An acidic surface poses a chemical problem for a binder: carboxylates are well solvated, and covering them is costly unless hydrogen bonds or positive charges replace the displaced water. The site considered here, on the core-binding domain of the tyrosine recombinase XerC from Chromohalobacter salexigens, sets such groups beside nonpolar side chains. All effects on binding were estimated from modeled structures, and none was tested experimentally.

Target sequence: MHAAVERFLHSLSGHASPATLDAYRRDLTALARFLEASGIDDWAALDVAQVRRFMGAERTRGLAPRSLARRRAALSRFADHLV

Starting nanobody, numbered sequentially along the chain: QVQLVESGGGLVQAGDSLRLSCAASGRDFSSYSMGWFRQALGKEREFVAVIGSLVGSTYYTDSVKGRFTISRDNAKNTVYLQMNSLKPEDTAVYYCARRKRGTTRPYYDEEGYAYWGQGTQVTVSS

The starting model placed the nanobody's CDR2 against the target helix bearing Ala32, Leu35 and Glu36, while CDR1 and CDR3 reached the following loop, from Gly39 to Asp42. Every mutation below was in the nanobody. Each variant was compared with the reference, the best design up to that point.

## Variant 1: position 33

Ser33→Gly was predicted to strengthen binding. This CDR1 serine had packed against and hydrogen-bonded to target Asp41, and glycine bonded to it through the backbone. Nanobody Arg99 gained packing on Asp41, and Tyr59 engaged target Glu36 and Ala37, suggesting that removing the side chain allowed a closer fit. This became the reference.

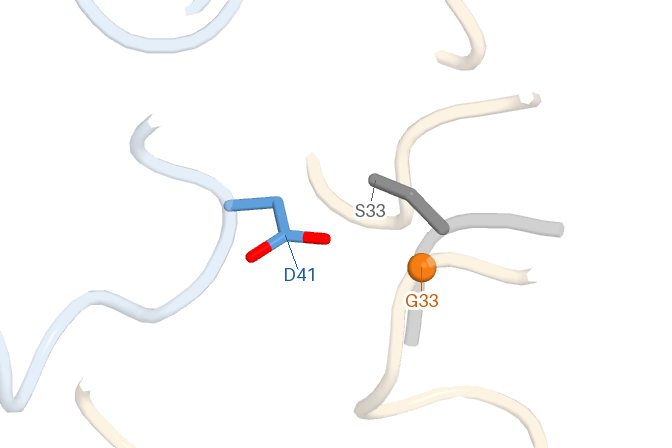
Ser33→Gly beside target Asp41, with the old side chain gray, the new one orange and target residues blue. The close-ups each come from a single predicted structure, whose polar contacts are dashed; the text counts only contacts that most of the models share.

## Variant 2: position 31

Ser31→Lys was expected to make little difference. Serine had only grazed target Asp41, and lysine merely brushed Asp41 and His2. The added charge found no salt bridge, and the reference stood.

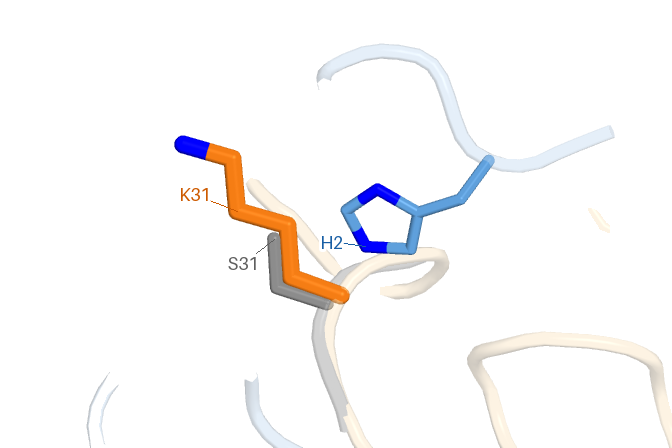
Ser31→Lys near target His2.

## Variant 3: positions 99, 102 and 107

Arg99→His/Gly102→Asp/Tyr107→Leu was expected to hurt greatly. No reliable complex emerged. In the reference CDR3, Arg99 paired with target Asp41, Gly102 bonded through its backbone to Asp42, and Tyr107 bonded to the Glu36 backbone. Losing a cation while adding an anion plausibly suited this acidic loop poorly.

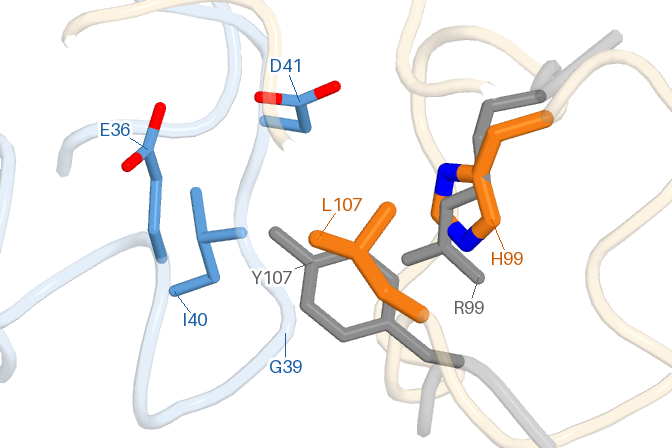
Tyr107→Leu and Arg99→His with target Glu36, Gly39, Ile40 and Asp41.

## Variant 4: positions 54, 56 and 99

Leu54→Asp/Gly56→Asn/Arg99→Ser was expected to be a much weaker binder. Its placement was uncertain. Leu54 in CDR2 had nestled among target His2, Ala32, Leu35, Glu36, Asp41 and Trp43, an unpromising setting for a carboxylate. Gly56 had made little contact, but the Arg99 salt bridge was also removed, so the cause remained ambiguous.

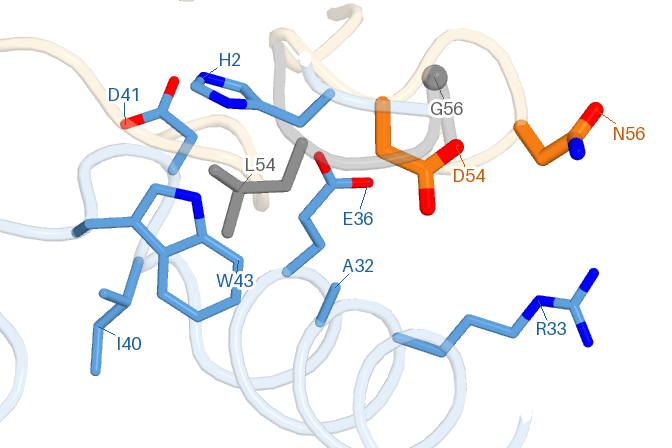
Leu54→Asp and Gly56→Asn, overlaid on the earlier pose, near target Ala32, Glu36, Asp41 and Trp43.

## Variant 5: positions 54, 55 and 105

Leu54→Tyr/Val55→Leu/Arg105→His was predicted to weaken binding sharply. The model settled on no trustworthy arrangement. Val55 had rested on target Ala32 and Arg33, whereas Arg105 scarcely reached Gly39. Enlarging adjacent CDR2 side chains may have crowded the helix.

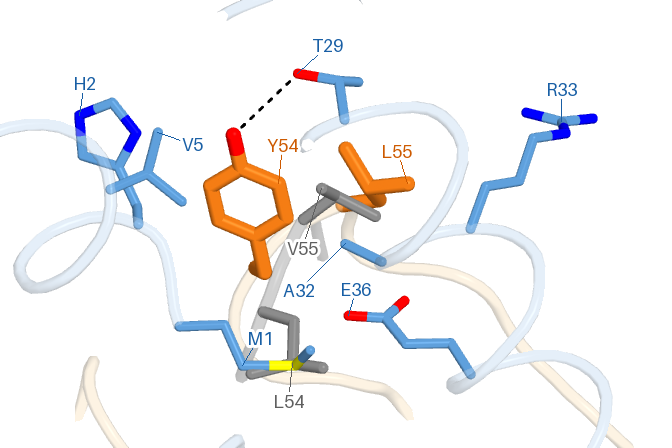
Leu54→Tyr and Val55→Leu near target His2, Ala32, Arg33 and Glu36.

## Variant 6: positions 54 and 55

A much weaker binder was expected from Leu54→Pro/Val55→Met. Both original residues had offered backbone hydrogen bonds to target Glu36. Proline lacks an amide hydrogen and restricts loop shape, which could explain why no convincing complex formed, although methionine may have contributed.

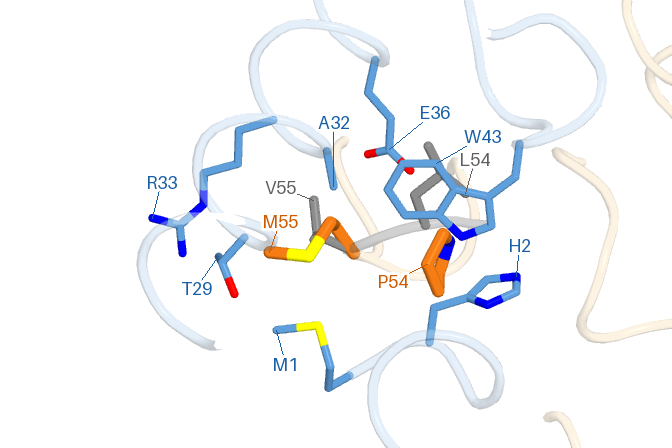
Leu54→Pro and Val55→Met, overlaid on the earlier pose, near target Ala32, Arg33, Glu36 and Trp43.

## Variant 7: position 55

Val55→Glu was expected to hurt. Valine's packing on target Ala32 and Arg33 gave way to an uncertain binding geometry. Glutamate might have paired with Arg33, but losing a compact nonpolar group and adding charge near target Glu36 probably mattered more.

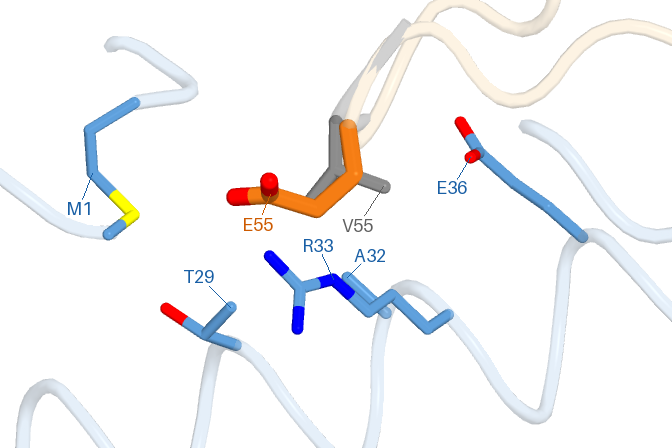
Val55→Glu with target Thr29, Ala32, Arg33 and Glu36.

## Variant 8: positions 53, 99 and 102

Ser53→Ile/Arg99→Phe/Gly102→Val was predicted to weaken binding greatly. The nanobody could not be placed reliably. The original residues had made polar contacts with target Glu36, Gly39, Asp41 and Asp42. Bulky hydrocarbons could have covered these groups without replacing their partners.

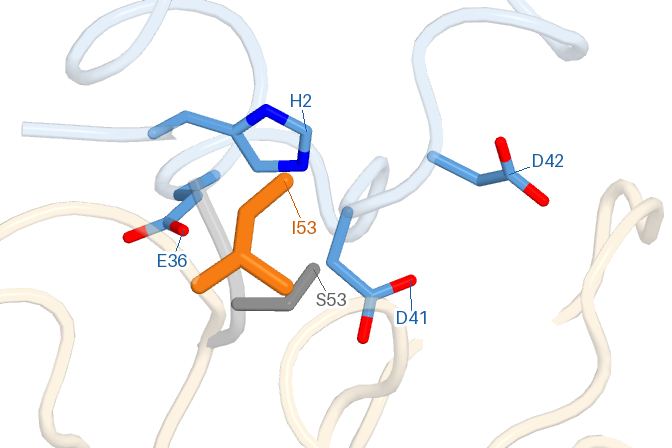
Ser53→Ile, overlaid on the earlier pose, beside target Glu36, Asp41 and Asp42.

## Variant 9: position 33

Gly33→Tyr was expected to hurt badly. Glycine's backbone had bonded to target Asp41, but tyrosine left no dependable pose. With glycine also outperforming serine, the likely explanation was lack of room.

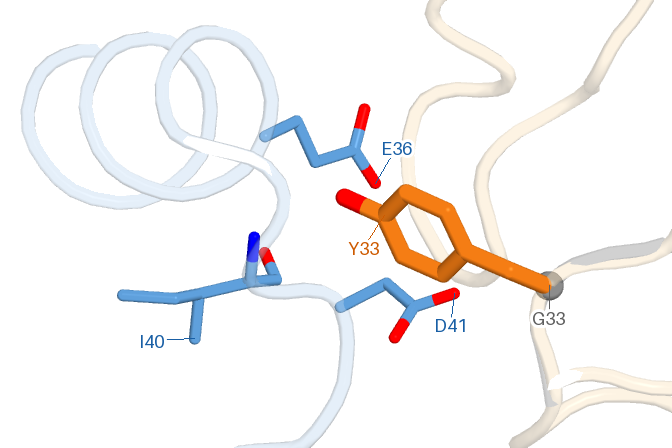
Gly33→Tyr, overlaid on the earlier pose, near target Glu36, Ile40 and Asp41.

## Variant 10: positions 53 and 59

Ser53→Gly/Tyr59→Phe was expected to be a stronger binder. Gly53 used its backbone to bond to target Glu36 and Asp41. Phe59 traded tyrosine's hydrogen bond to the target Ala37 backbone for packing on that residue, while still resting on Glu36. Nanobody Leu54 and Arg101 gained packing on target Asp42, and Tyr107 on Asp41, although Arg99 lost its packing there. The fit seemed tighter, and both mutations entered the reference, their separate effects unknown.

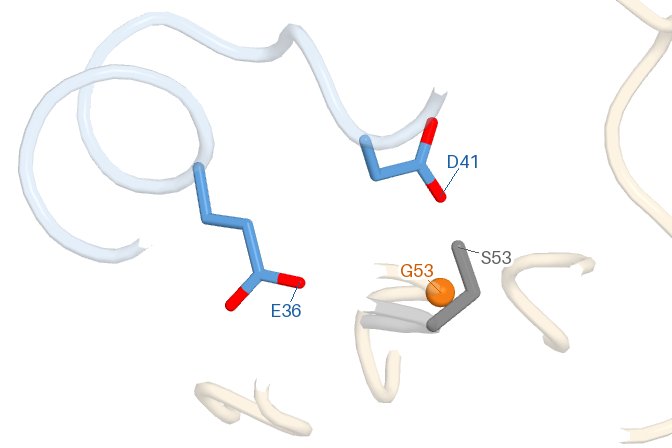
Ser53→Gly beside target Glu36 and Asp41.

## Variant 11: position 31

Ser31→Asp left predicted binding essentially unchanged. Like serine, aspartate only skimmed target His2 and Asp41, while nanobody Arg101 lost packing on Asp42. Tolerance of either charge suggested an exposed position, and the reference was retained.

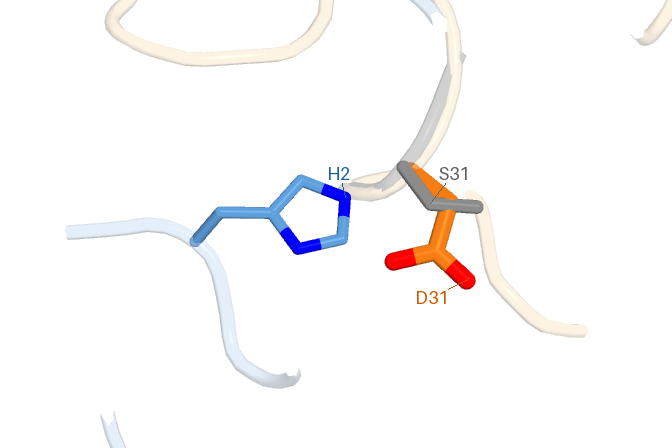
Ser31→Asp near target His2.

## Variant 12: positions 57 and 101

Ser57→Gly/Arg101→Thr was predicted to weaken binding. Gly57 kept the backbone bond to target Glu36 but lacked serine's hydroxyl bond and packing. Thr101 hardly reached target Asp42, with which arginine had formed a salt bridge, and nanobody Gly53 lost its bond to Asp41. New packing of Val55 on Glu36 apparently did not compensate.

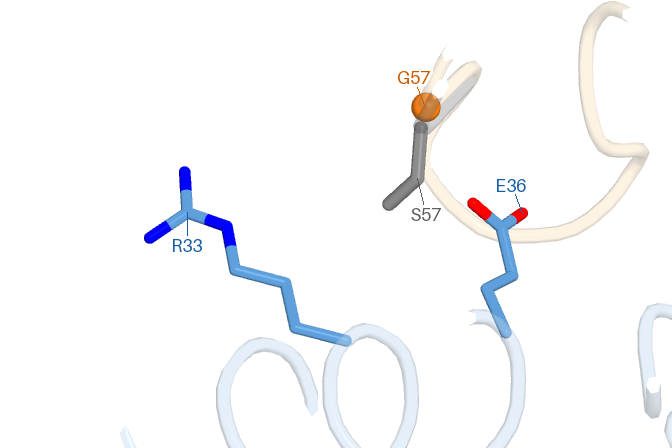
Ser57→Gly near target Arg33 and Glu36.

## Variant 13: positions 57 and 107

Ser57→Asp/Tyr107→Leu was expected to be a weaker binder. Asp57 put a negative charge beside target Glu36, where serine had supplied a hydrogen bond. Leu107 still packed on target Gly39 and Asp41 but lost tyrosine's contacts with Glu36. Nanobody Leu54 and Phe59 also lost packing there, while Val55 gained some and Thr104 reached target Ile40. Either mutation could have unsettled the fit around Glu36.

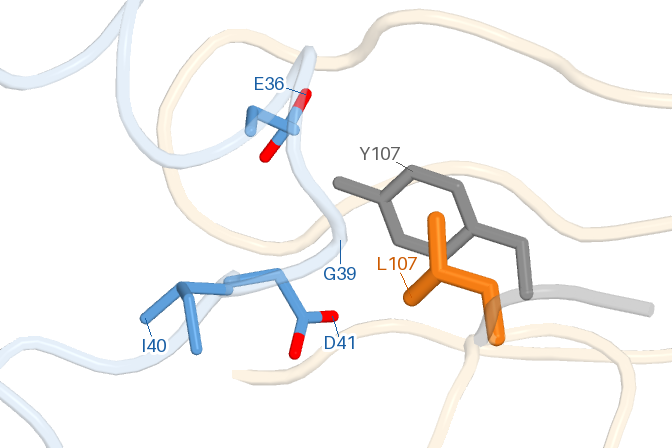
Tyr107→Leu with target Glu36, Gly39, Ile40 and Asp41.

## Variant 14: positions 99, 102 and 107

Arg99→His/Gly102→Asp/Tyr107→Arg was expected to hurt severely. As in variant 3, no credible complex appeared. Arginine at 107 evidently could not offset losing the Arg99 salt bridge to target Asp41, removing the tyrosine and adding a carboxylate near target Asp42.

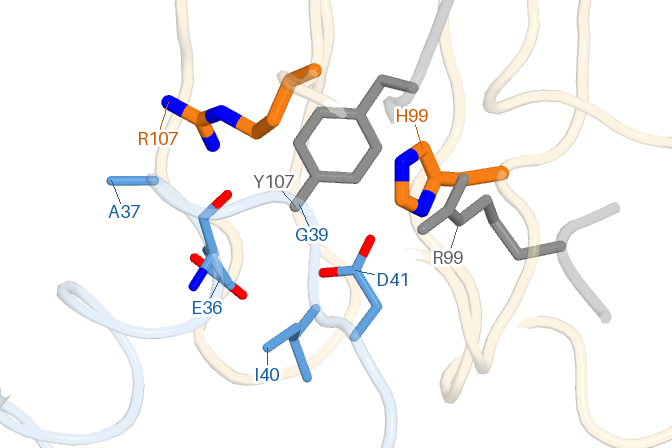
Tyr107→Arg and Arg99→His near target Glu36, Gly39, Ile40 and Asp41.

## Variant 15: positions 31, 52 and 111

Ser31→Met/Gly52→Ala/Glu111→Ser was expected to help. Met31 packed on target His2, and Ala52 on Glu36 and Asp41, where their predecessors had made only glancing contact. Position 111 had no persistent contact either way, though removing its charge may have eased repulsion. Nanobody Gly53 lost its bond to Glu36, and Phe59 and Arg101 lost packing on target Ala37 and Asp42, respectively. The new packing may have outweighed these losses, and all three mutations joined the reference.

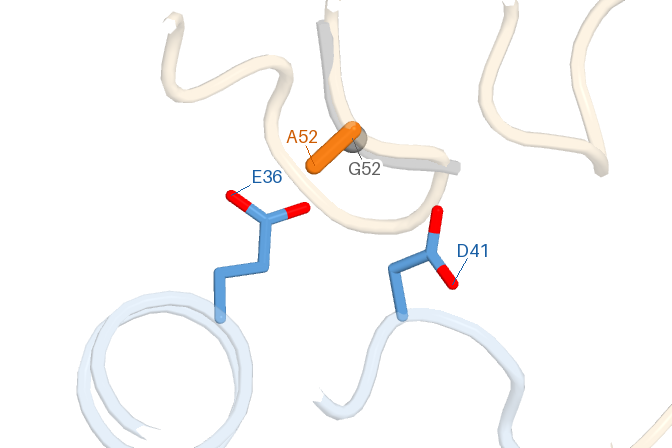
Gly52→Ala beside target Glu36 and Asp41.

## Variant 16: positions 53 and 54

Gly53→Gln/Leu54→Phe was predicted to weaken binding markedly. Gln53 bonded to the target backbone at Met1 and Asp41, and Phe54 kept leucine's contacts while adding Met1. However, nanobody Met31, Val55 and Gly56 lost their respective contacts with target His2, Ala32 and Glu36. The larger side chains may have displaced their neighbors.

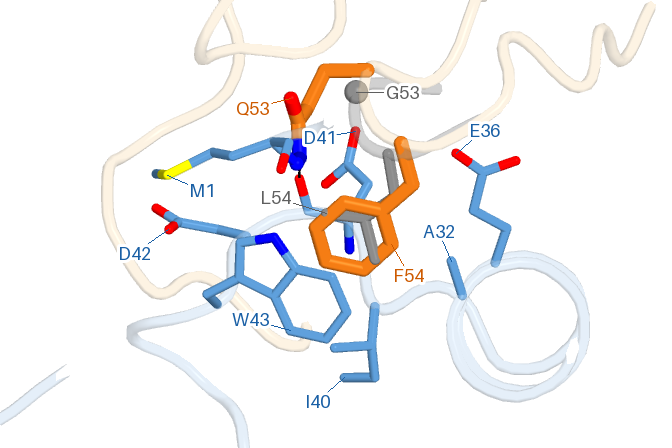
Leu54→Phe and Gly53→Gln with target Met1, Ala32, Glu36, Asp41 and Trp43.

## The resulting design

Variant 15 was the best overall, carrying Ser31→Met/Ser33→Gly/Gly52→Ala/Ser53→Gly/Tyr59→Phe/Glu111→Ser. It was expected to be a much stronger binder than the starting nanobody, although its modeled interface was only moderately certain.

Final sequence: QVQLVESGGGLVQAGDSLRLSCAASGRDFSMYGMGWFRQALGKEREFVAVIAGLVGSTFYTDSVKGRFTISRDNAKNTVYLQMNSLKPEDTAVYYCARRKRGTTRPYYDESGYAYWGQGTQVTVSS

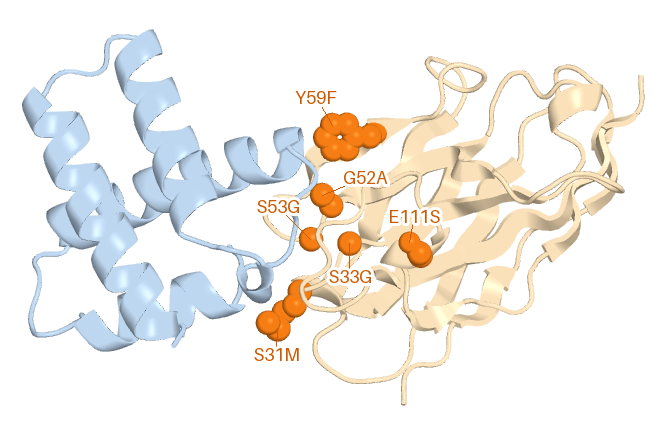
The final complex, with the target pale blue, the nanobody pale orange and side chains differing from the start as orange spheres.

## What the predictions favored

Target Glu36 and Asp41 anchored the modeled interface. The predictions favored surrounding Glu36 with the CDR2 backbone from 54 to 57, a hydroxyl at 57 and aromatic rings at 59 and 107. Near Asp41, they favored small nanobody residues (Gly33, Ala52 and Gly53), with Arg99 supplying the countercharge. Gly102 and Arg101 were retained near target Asp42.

The patch around target Ala32, Leu35 and Trp43 suited medium-sized aliphatic side chains, with Leu54 against it and Val55 alongside. Position 31 tolerated either charge and offered packing on target His2 when it held methionine.

The predictions argued against bulk at 33, 53 and 54, proline at 54, acidic residues at 54, 55, 57 and 102, and removal of Arg99 or Arg101. Of these warnings, only those at 33 and 55 rested on single mutations; the rest were inferred from combinations.